Side-chain swaps in a nanobody against a Rokubacteria HPr domain-containing protein

The target is an HPr domain-containing protein from unclassified Candidatus Rokubacteria.

Target sequence, possibly one domain of the protein: MTARELVVPAPPEDVLPRAALALRRLGARLTRYDAGEGALEARAGRRVLPVVVRLRAVAEGSATRVTIASDTRDWRAIVRQLAAELVGAEWT

Starting nanobody, numbered sequentially rather than by an antibody scheme: QLQLVESGGGLVQAGGSLRLSCTASGSTGNMGWFRQGPGKEREFVAYITWSGSNTYYADSVKGRFTISRDNAKNTLYLQMNSLKSEDTAVYYCAAYAGDPWLSIVWGKGTRVTVSS

This is the structural model for those sequences.
Amino acid sequence: MTARELVVPAPPEDVLPRAALALRRLGARLTRYDAGEGALEARAGRRVLPVVVRLRAVAEGSATRVTIASDTRDWRAIVRQLAAELVGAEWT
Amino acid sequence: QLQLVESGGGLVQAGGSLRLSCTASGSTGNMGWFRQGPGKEREFVAYITWSGSNTYYADSVKGRFTISRDNAKNTLYLQMNSLKSEDTAVYYCAAYAGDPWLSIVWGKGTRVTVSS
């Protein structure tokens, strides 16, 4: 089980689309995009042993608390790489 | 292991000023200030990138608070002006650290009380 918690200085409506694009760039296929719940889910790799990544984005004032996790082994390091992209982003 | 120690909290009258500091035991990535008032959830206050080139503020503190950092001293600052009773909270320093800047580390907090 792999997990990261982040806080980024942008609202969830800016975070979710950027996270979705980053997941697709990382080779994951989005299986859930729920703007109302602030939730994403994506799958990567082979059908037998996919990496399943879940993201939850919750508003915290004008910022967003983001949790990114996988219940399965993250052999492609998608959780880490997505976290790195969001932490390193410039937000405006 | 990175440690963050906040200081500078205290009792201050409304309209007054206070400067918080947070000293890190080593190099950090992006850093921020958060606060938790009595009976409330922790909320965002201010955020600064590692280079210092970009700063972000909660709407409730814009124009009154200024975040800055001194990377030579591994220290983050929050200058708080025109303080209001609503600013009463425990203020927490947060920093990204570790491999490579992926883990958020929290300080233990410093209490600010704004009296009328």

Every structure and outcome here is a computed prediction, not a laboratory measurement.

Variant 1. Do the binder swaps Y47N and L102W push predicted affinity up or down? Result: Down, so the starting design remains the baseline. Binder Tyr47 rests on target Pro9, and binder Leu102 lies against the target helix at Arg80, Ala83 and Ala84. The variant cannot be placed reliably on the target. Asparagine may cover the proline poorly, or tryptophan may crowd the helix.

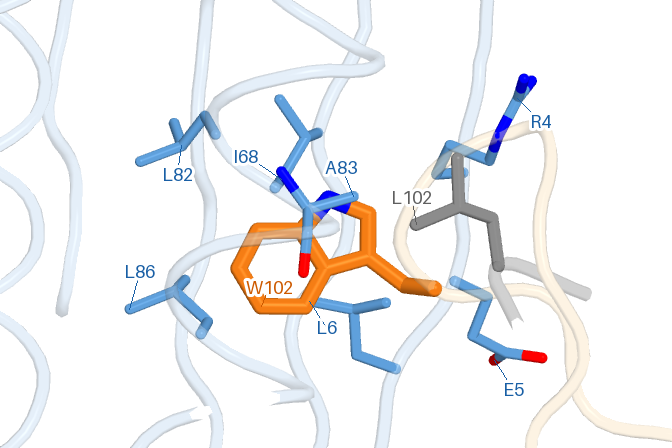
L102W laid onto the baseline pose near target Arg4, Leu6 and Ala83, with the old side chain gray, the new one orange and target residues blue. Throughout, dashed lines are the polar contacts of just the one model drawn; a bond that most other predictions lack is treated as absent in the text.

Variant 2. Is the Y96D, S103F, I104L variant predicted to be better than, worse than or tied with the baseline? Result: Worse. Binder Tyr96 touches target Leu6 and Val87 and hydrogen-bonds to the backbone of target Val7. Binder Ile104 also meets that valine, while binder Ser103 has no steady partner. No dependable pose emerges, plausibly because aspartate brings a charge to a hydrophobic patch.

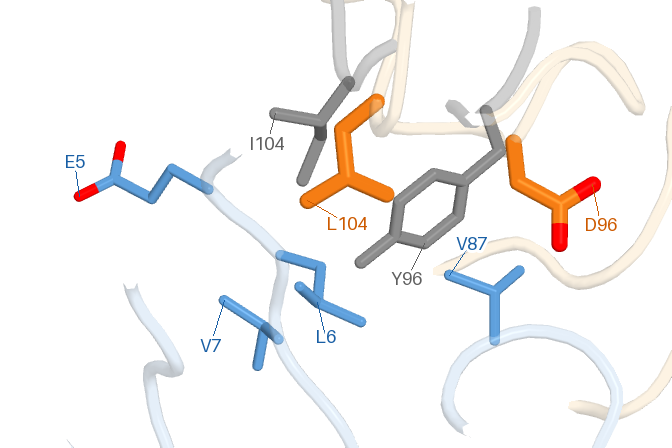
Y96D and I104L beside target Glu5, Leu6, Val7 and Val87.

Variant 3. Is predicted binding preserved with N30F and Y47N? Result: No, it is reduced. Binder Asn30 hydrogen-bonds to the backbone of target Val87, which a phenylalanine side chain cannot do, and Y47N again removes a ring from target Pro9. The variant's placement is uncertain, and either loss could be responsible.

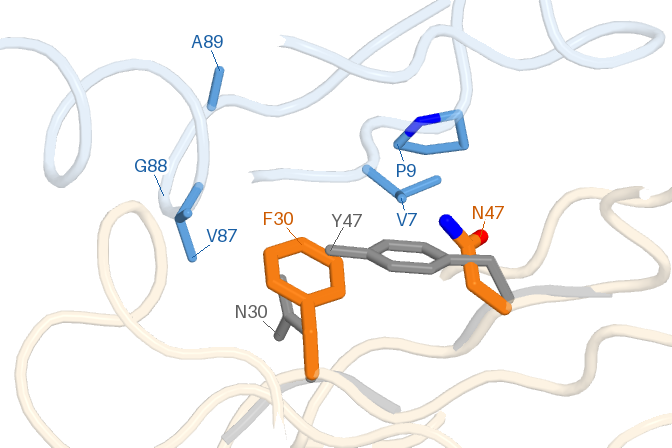
Y47N and N30F laid onto the baseline pose near target Val7, Pro9 and Val87.

Variant 4. Would the N30V, Y56V variant be preferred over the baseline for engaging the target? Result: No, the baseline is predicted to bind better. Binder Tyr56 sits against target Pro9 and Trp91 and hydrogen-bonds to the tryptophan's backbone. Valine's side chain can replace neither that bond nor the one from binder Asn30, which may be why no clear pose forms.

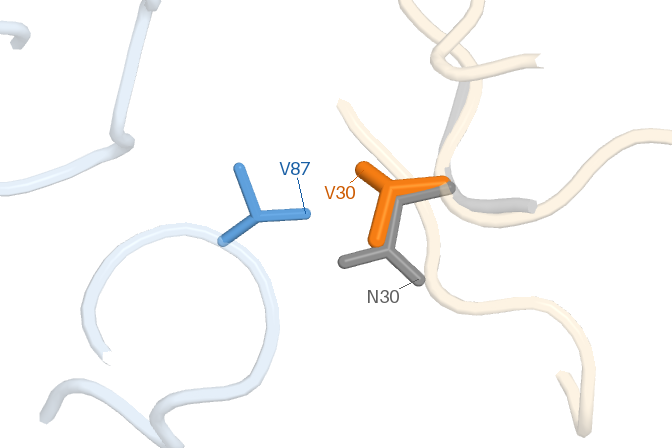
N30V laid onto the baseline pose beside target Val87.

Variant 5. Which way do Y56W and L102I move the expected affinity? Result: Down. Both swaps keep their chemical class, yet the complex becomes uncertain. Tryptophan puts a larger ring system with no hydroxyl beside target Pro9 and Trp91, while isoleucine shifts the branch point of the side chain facing the target helix. Exact shape seems to matter at one or both sites.

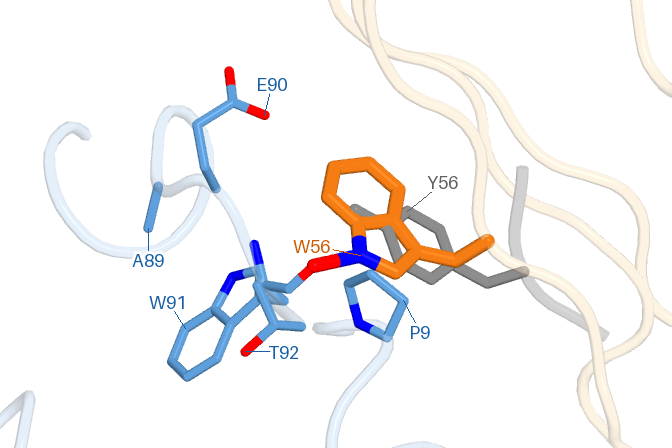
Y56W with target Pro9, Glu90 and Trp91.

Variant 6. Which tag fits the prediction for Y56N with I104M: better, worse or tie? Result: Worse. Asparagine is probably too short to span target Pro9 and Trp91 as binder Tyr56 does, and methionine offers target Val7 a more flexible partner than isoleucine. Without a trustworthy pose, the new contacts are unknown.

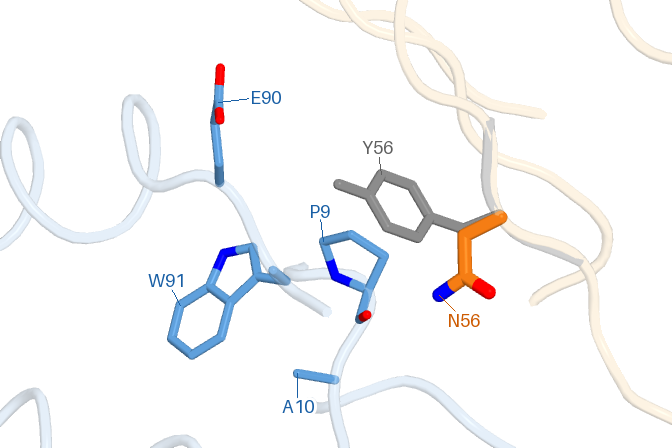
Y56N laid onto the baseline pose near target Pro9, Ala10 and Trp91.

Variant 7. Does modelled binding hold up under N54R and Y56L? Result: No, it falls. Binder Asn54 only grazes target Glu90. Arginine could in principle pair with that acid, but there is no reliable structure to show it. Leucine lacks both the ring and the hydroxyl of binder Tyr56, a likely cost at target Pro9 and Trp91.

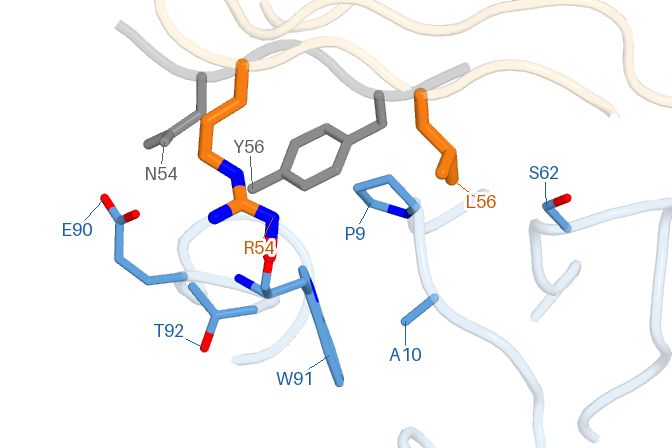
Y56L and N54R near target Pro9, Glu90 and Trp91.

Variant 8. Would N30W with I104R be favored over the baseline? Result: No, the baseline has the better predicted binding. A bulky ring replaces the small amide bonded to the backbone of target Val87, and a charged chain replaces the hydrophobic one on target Val7. Either mismatch could explain why the binder finds no convincing position.

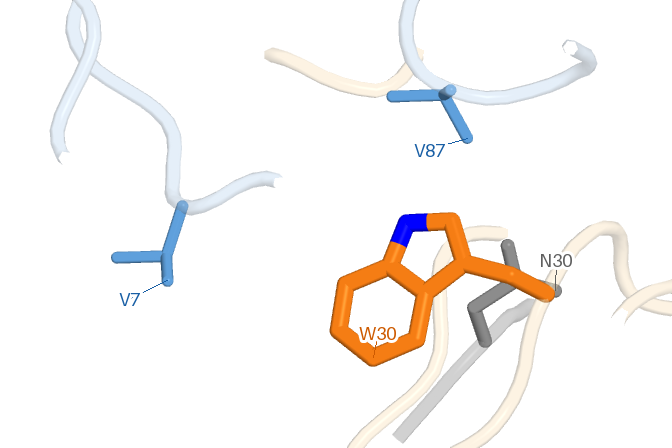
N30W with target Val7 and Val87.

Variant 9. Do G29S, A97S and I104L raise or lower predicted affinity? Result: They raise it greatly, and this variant becomes the baseline. Where binder Ile104 reaches only target Val7, leucine lies along Glu5, Leu6 and Val7 of the same strand. Binder positions 29 and 97 make no steady contact before or after. Elsewhere, binder Phe44 gains a backbone-to-backbone hydrogen bond with target Glu60, and binder Trp101 bonds through its backbone to target Arg4 and leans on target Arg80. Binder Leu102 leaves target Arg80 and Ala83. Wider coverage of the strand is a plausible cause, but the serines may contribute, and I104L does not rescue variant 2.

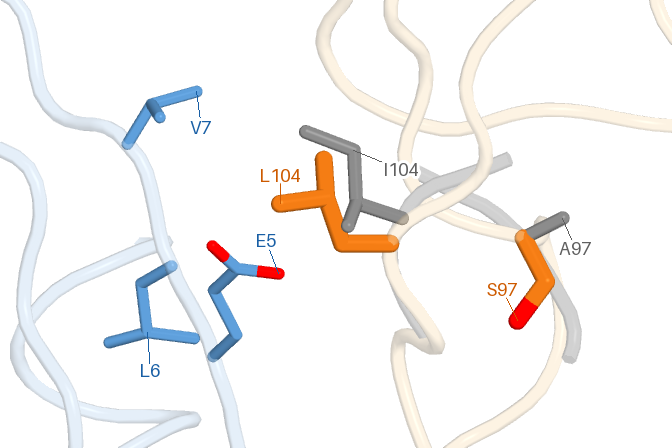
I104L and A97S with target Glu5, Leu6 and Val7.

Variant 10. Is the S29G, S103E variant computed to be better, worse or tied? Result: Better, and both swaps carry forward. Binder position 29 returns to glycine, still without a steady partner. Binder Glu103, like the serine before it, only brushes target Arg4, so charge attraction is possible but no salt bridge appears. Binder Leu102 regains target Ala83, while binder Trp101 loses its two new contacts. These shifts do not clearly explain the gain.

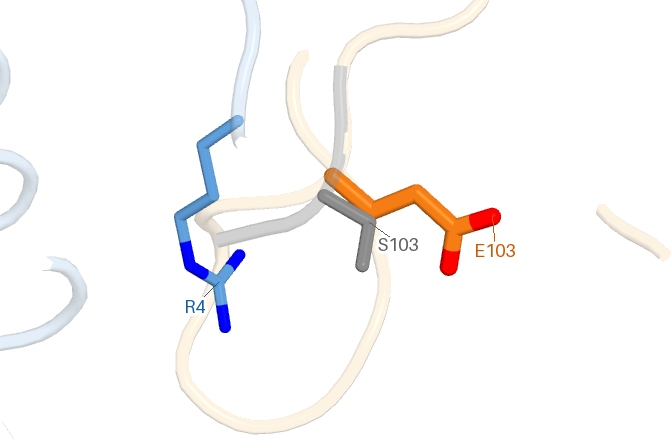
S103E beside target Arg4.

Variant 11. Is expected binding maintained with N54K and Y56I? Result: No, it drops sharply, leaving no credible pose. As in variant 7, a positive charge is offered near target Glu90 while an aliphatic side chain replaces binder Tyr56. Any attraction apparently fails to make up for the tyrosine's contacts with target Pro9 and Trp91.

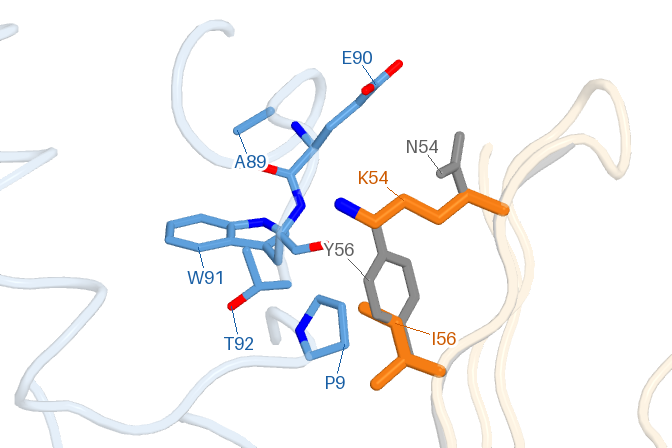
Y56I and N54K laid onto the baseline pose near target Pro9, Glu90 and Trp91.

Variant 12. Would the W50G, W101Y variant be preferred over the baseline? Result: Yes, it is predicted to bind far better and becomes the baseline. Binder position 50 has no lasting target contact as either residue, and binder position 101 only skims target Val87 with either ring. Binder Leu102 again loses target Ala83. The contacts do not account for the gain, though shedding bulk might help the binder's loops settle.

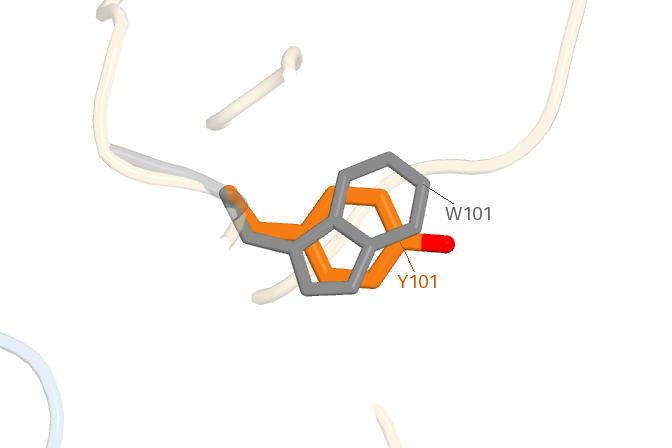
W101Y, with no target residue near enough to be drawn.

Variant 13. Do L102V and L104D send computed affinity up or down? Result: Far down. In the baseline, binder Leu102 touches target Ala84 and Val87 and bonds through its backbone to target Arg4, while binder Leu104 covers target Glu5 to Val7. The variant has no well-defined pose. Valine may fall short of the helix, and aspartate would place a negative charge beside target Glu5 and two hydrophobic residues.

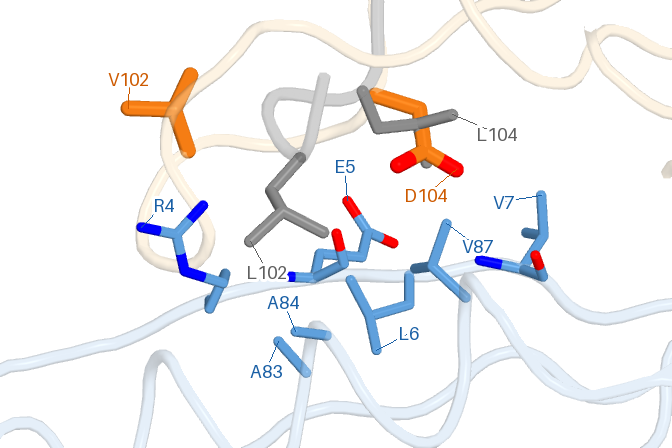
L104D and L102V laid onto the baseline pose near target Glu5, Val7, Ala84 and Val87.

Variant 14. Does the prediction for N54D with Y56F come out better, worse or tied? Result: Much worse, with the binder's position unresolved. In the baseline, binder Asn54 now hydrogen-bonds to target Glu90, which aspartate would tend to repel. Phenylalanine keeps the ring of binder Tyr56 but drops the hydroxyl that presumably bonds to the backbone of target Trp91. Either small change could be the costly one.

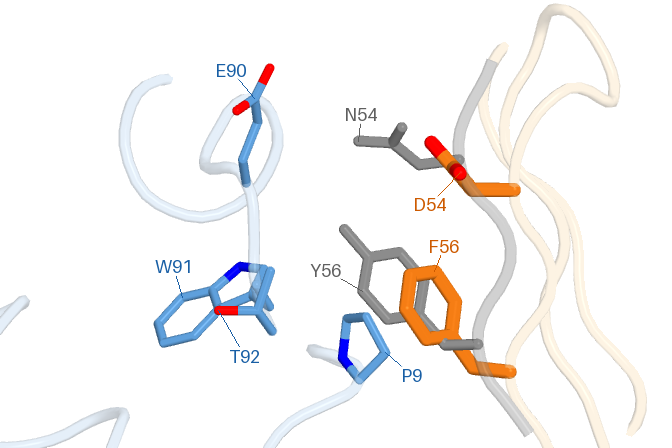
Y56F and N54D beside target Pro9, Glu90 and Trp91.

Variant 15. Is predicted binding retained with G98R and L104V? Result: No, it is greatly reduced. Binder Gly98 has no regular target partner, but arginine could distort its loop. Valine is hydrophobic yet shorter than binder Leu104 and may not span target Glu5, Leu6 and Val7. The modelled complex is too uncertain to separate these ideas.

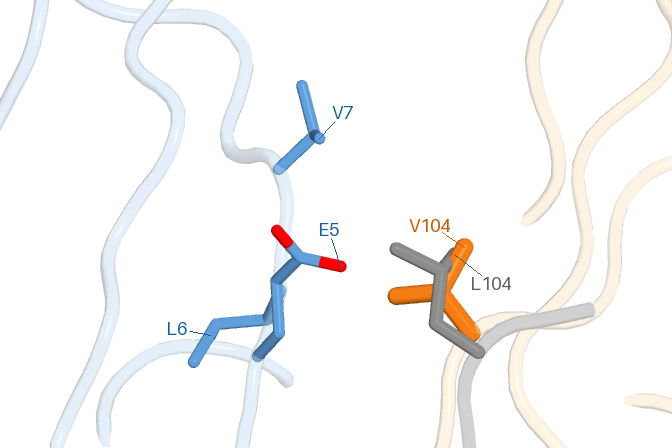
L104V with target Glu5, Leu6 and Val7.

Variant 16. Would Y96L with L104R be chosen over the baseline for engaging the target? Result: No, the baseline is expected to bind far better. Binder Tyr96 and Leu104 both hold the target strand at Leu6 and Val7. Leucine's side chain cannot supply the tyrosine's hydrogen bond, and arginine brings charge to a largely hydrophobic contact. Disturbing both probably explains why no secure pose remains.

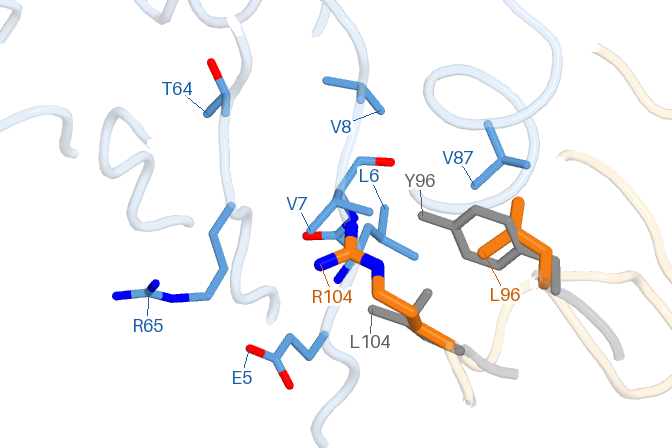
L104R and Y96L laid onto the baseline pose near target Leu6, Val7, Arg65 and Val87.

Variant 17. In which direction do P100E and L102Y shift modelled affinity? Result: Down. Binder Tyr102 keeps leucine's contacts with target Ala84 and Val87, but the backbone hydrogen bond to target Arg4 passes to binder Tyr101. Binder Glu100 just reaches target Arg80, where proline has no steady contact. The loop may be shifting unfavorably, whether from the larger ring or from losing proline's rigidity.

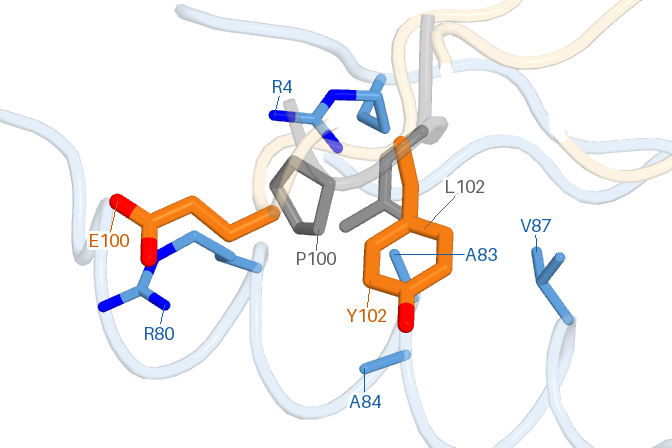
L102Y and P100E near target Arg4, Arg80, Ala84 and Val87.

Variant 18. Is the N30P, P100D variant predicted to be better, worse or tied? Result: Worse. Binder Asp100 gains a salt bridge with target Arg80, binder Phe34 picks up target Glu60, and binder Leu102 regains target Ala83. Binder Pro30 touches target Val87 but lacks asparagine's hydrogen bond to its backbone. That loss, or loops reshaped by adding one proline and removing another, may outweigh the added contacts.

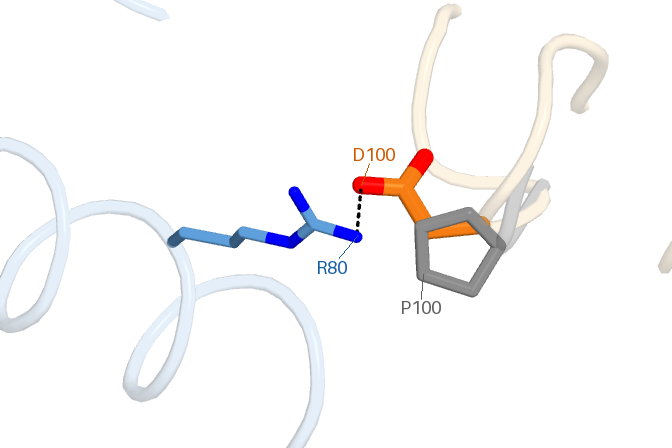
P100D beside target Arg80.

The best design overall is variant 12, which carries W50G, A97S, W101Y, S103E and I104L and is predicted to bind far better than the start.

Final sequence: QLQLVESGGGLVQAGGSLRLSCTASGSTGNMGWFRQGPGKEREFVAYITGSGSNTYYADSVKGRFTISRDNAKNTLYLQMNSLKSEDTAVYYCAAYSGDPYLELVWGKGTRVTVSS

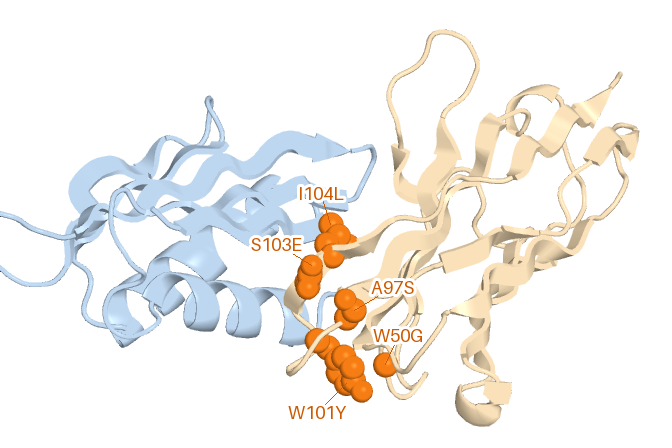
The whole final complex, with the target pale blue, the binder pale orange and side chains that differ from the start as orange spheres.

The predictions favor a binder that covers this target's hydrophobic patches and hydrogen-bonds to its backbone. On the target strand from Glu5 to Val7, they favor binder Tyr96 and Leu104, with binder Phe34 and Trp106 also meeting the valine. Target Pro9 takes the aromatic rings of binder Phe44, Tyr47 and Tyr56, the last also bonding to target Trp91, and the target helix suits leucine at binder position 102. Small amides at binder positions 30 and 54 bond to target Val87 and Glu90, respectively. Target Glu60 is held by the backbone of binder Phe44 and a salt bridge from binder Arg42, although that arginine lies near the like charge of target Arg65.

Binder Gly50, Ser97, Tyr101 and Glu103 belong to the favored combination, but they contact the target little and none is tested alone. With the same caution about combined swaps, the predictions argue against replacing binder Tyr47, Tyr56, Tyr96 or Asn30, reshaping binder Leu102, shortening or charging binder Leu104, and giving up an existing hydrogen bond for a new charge pair.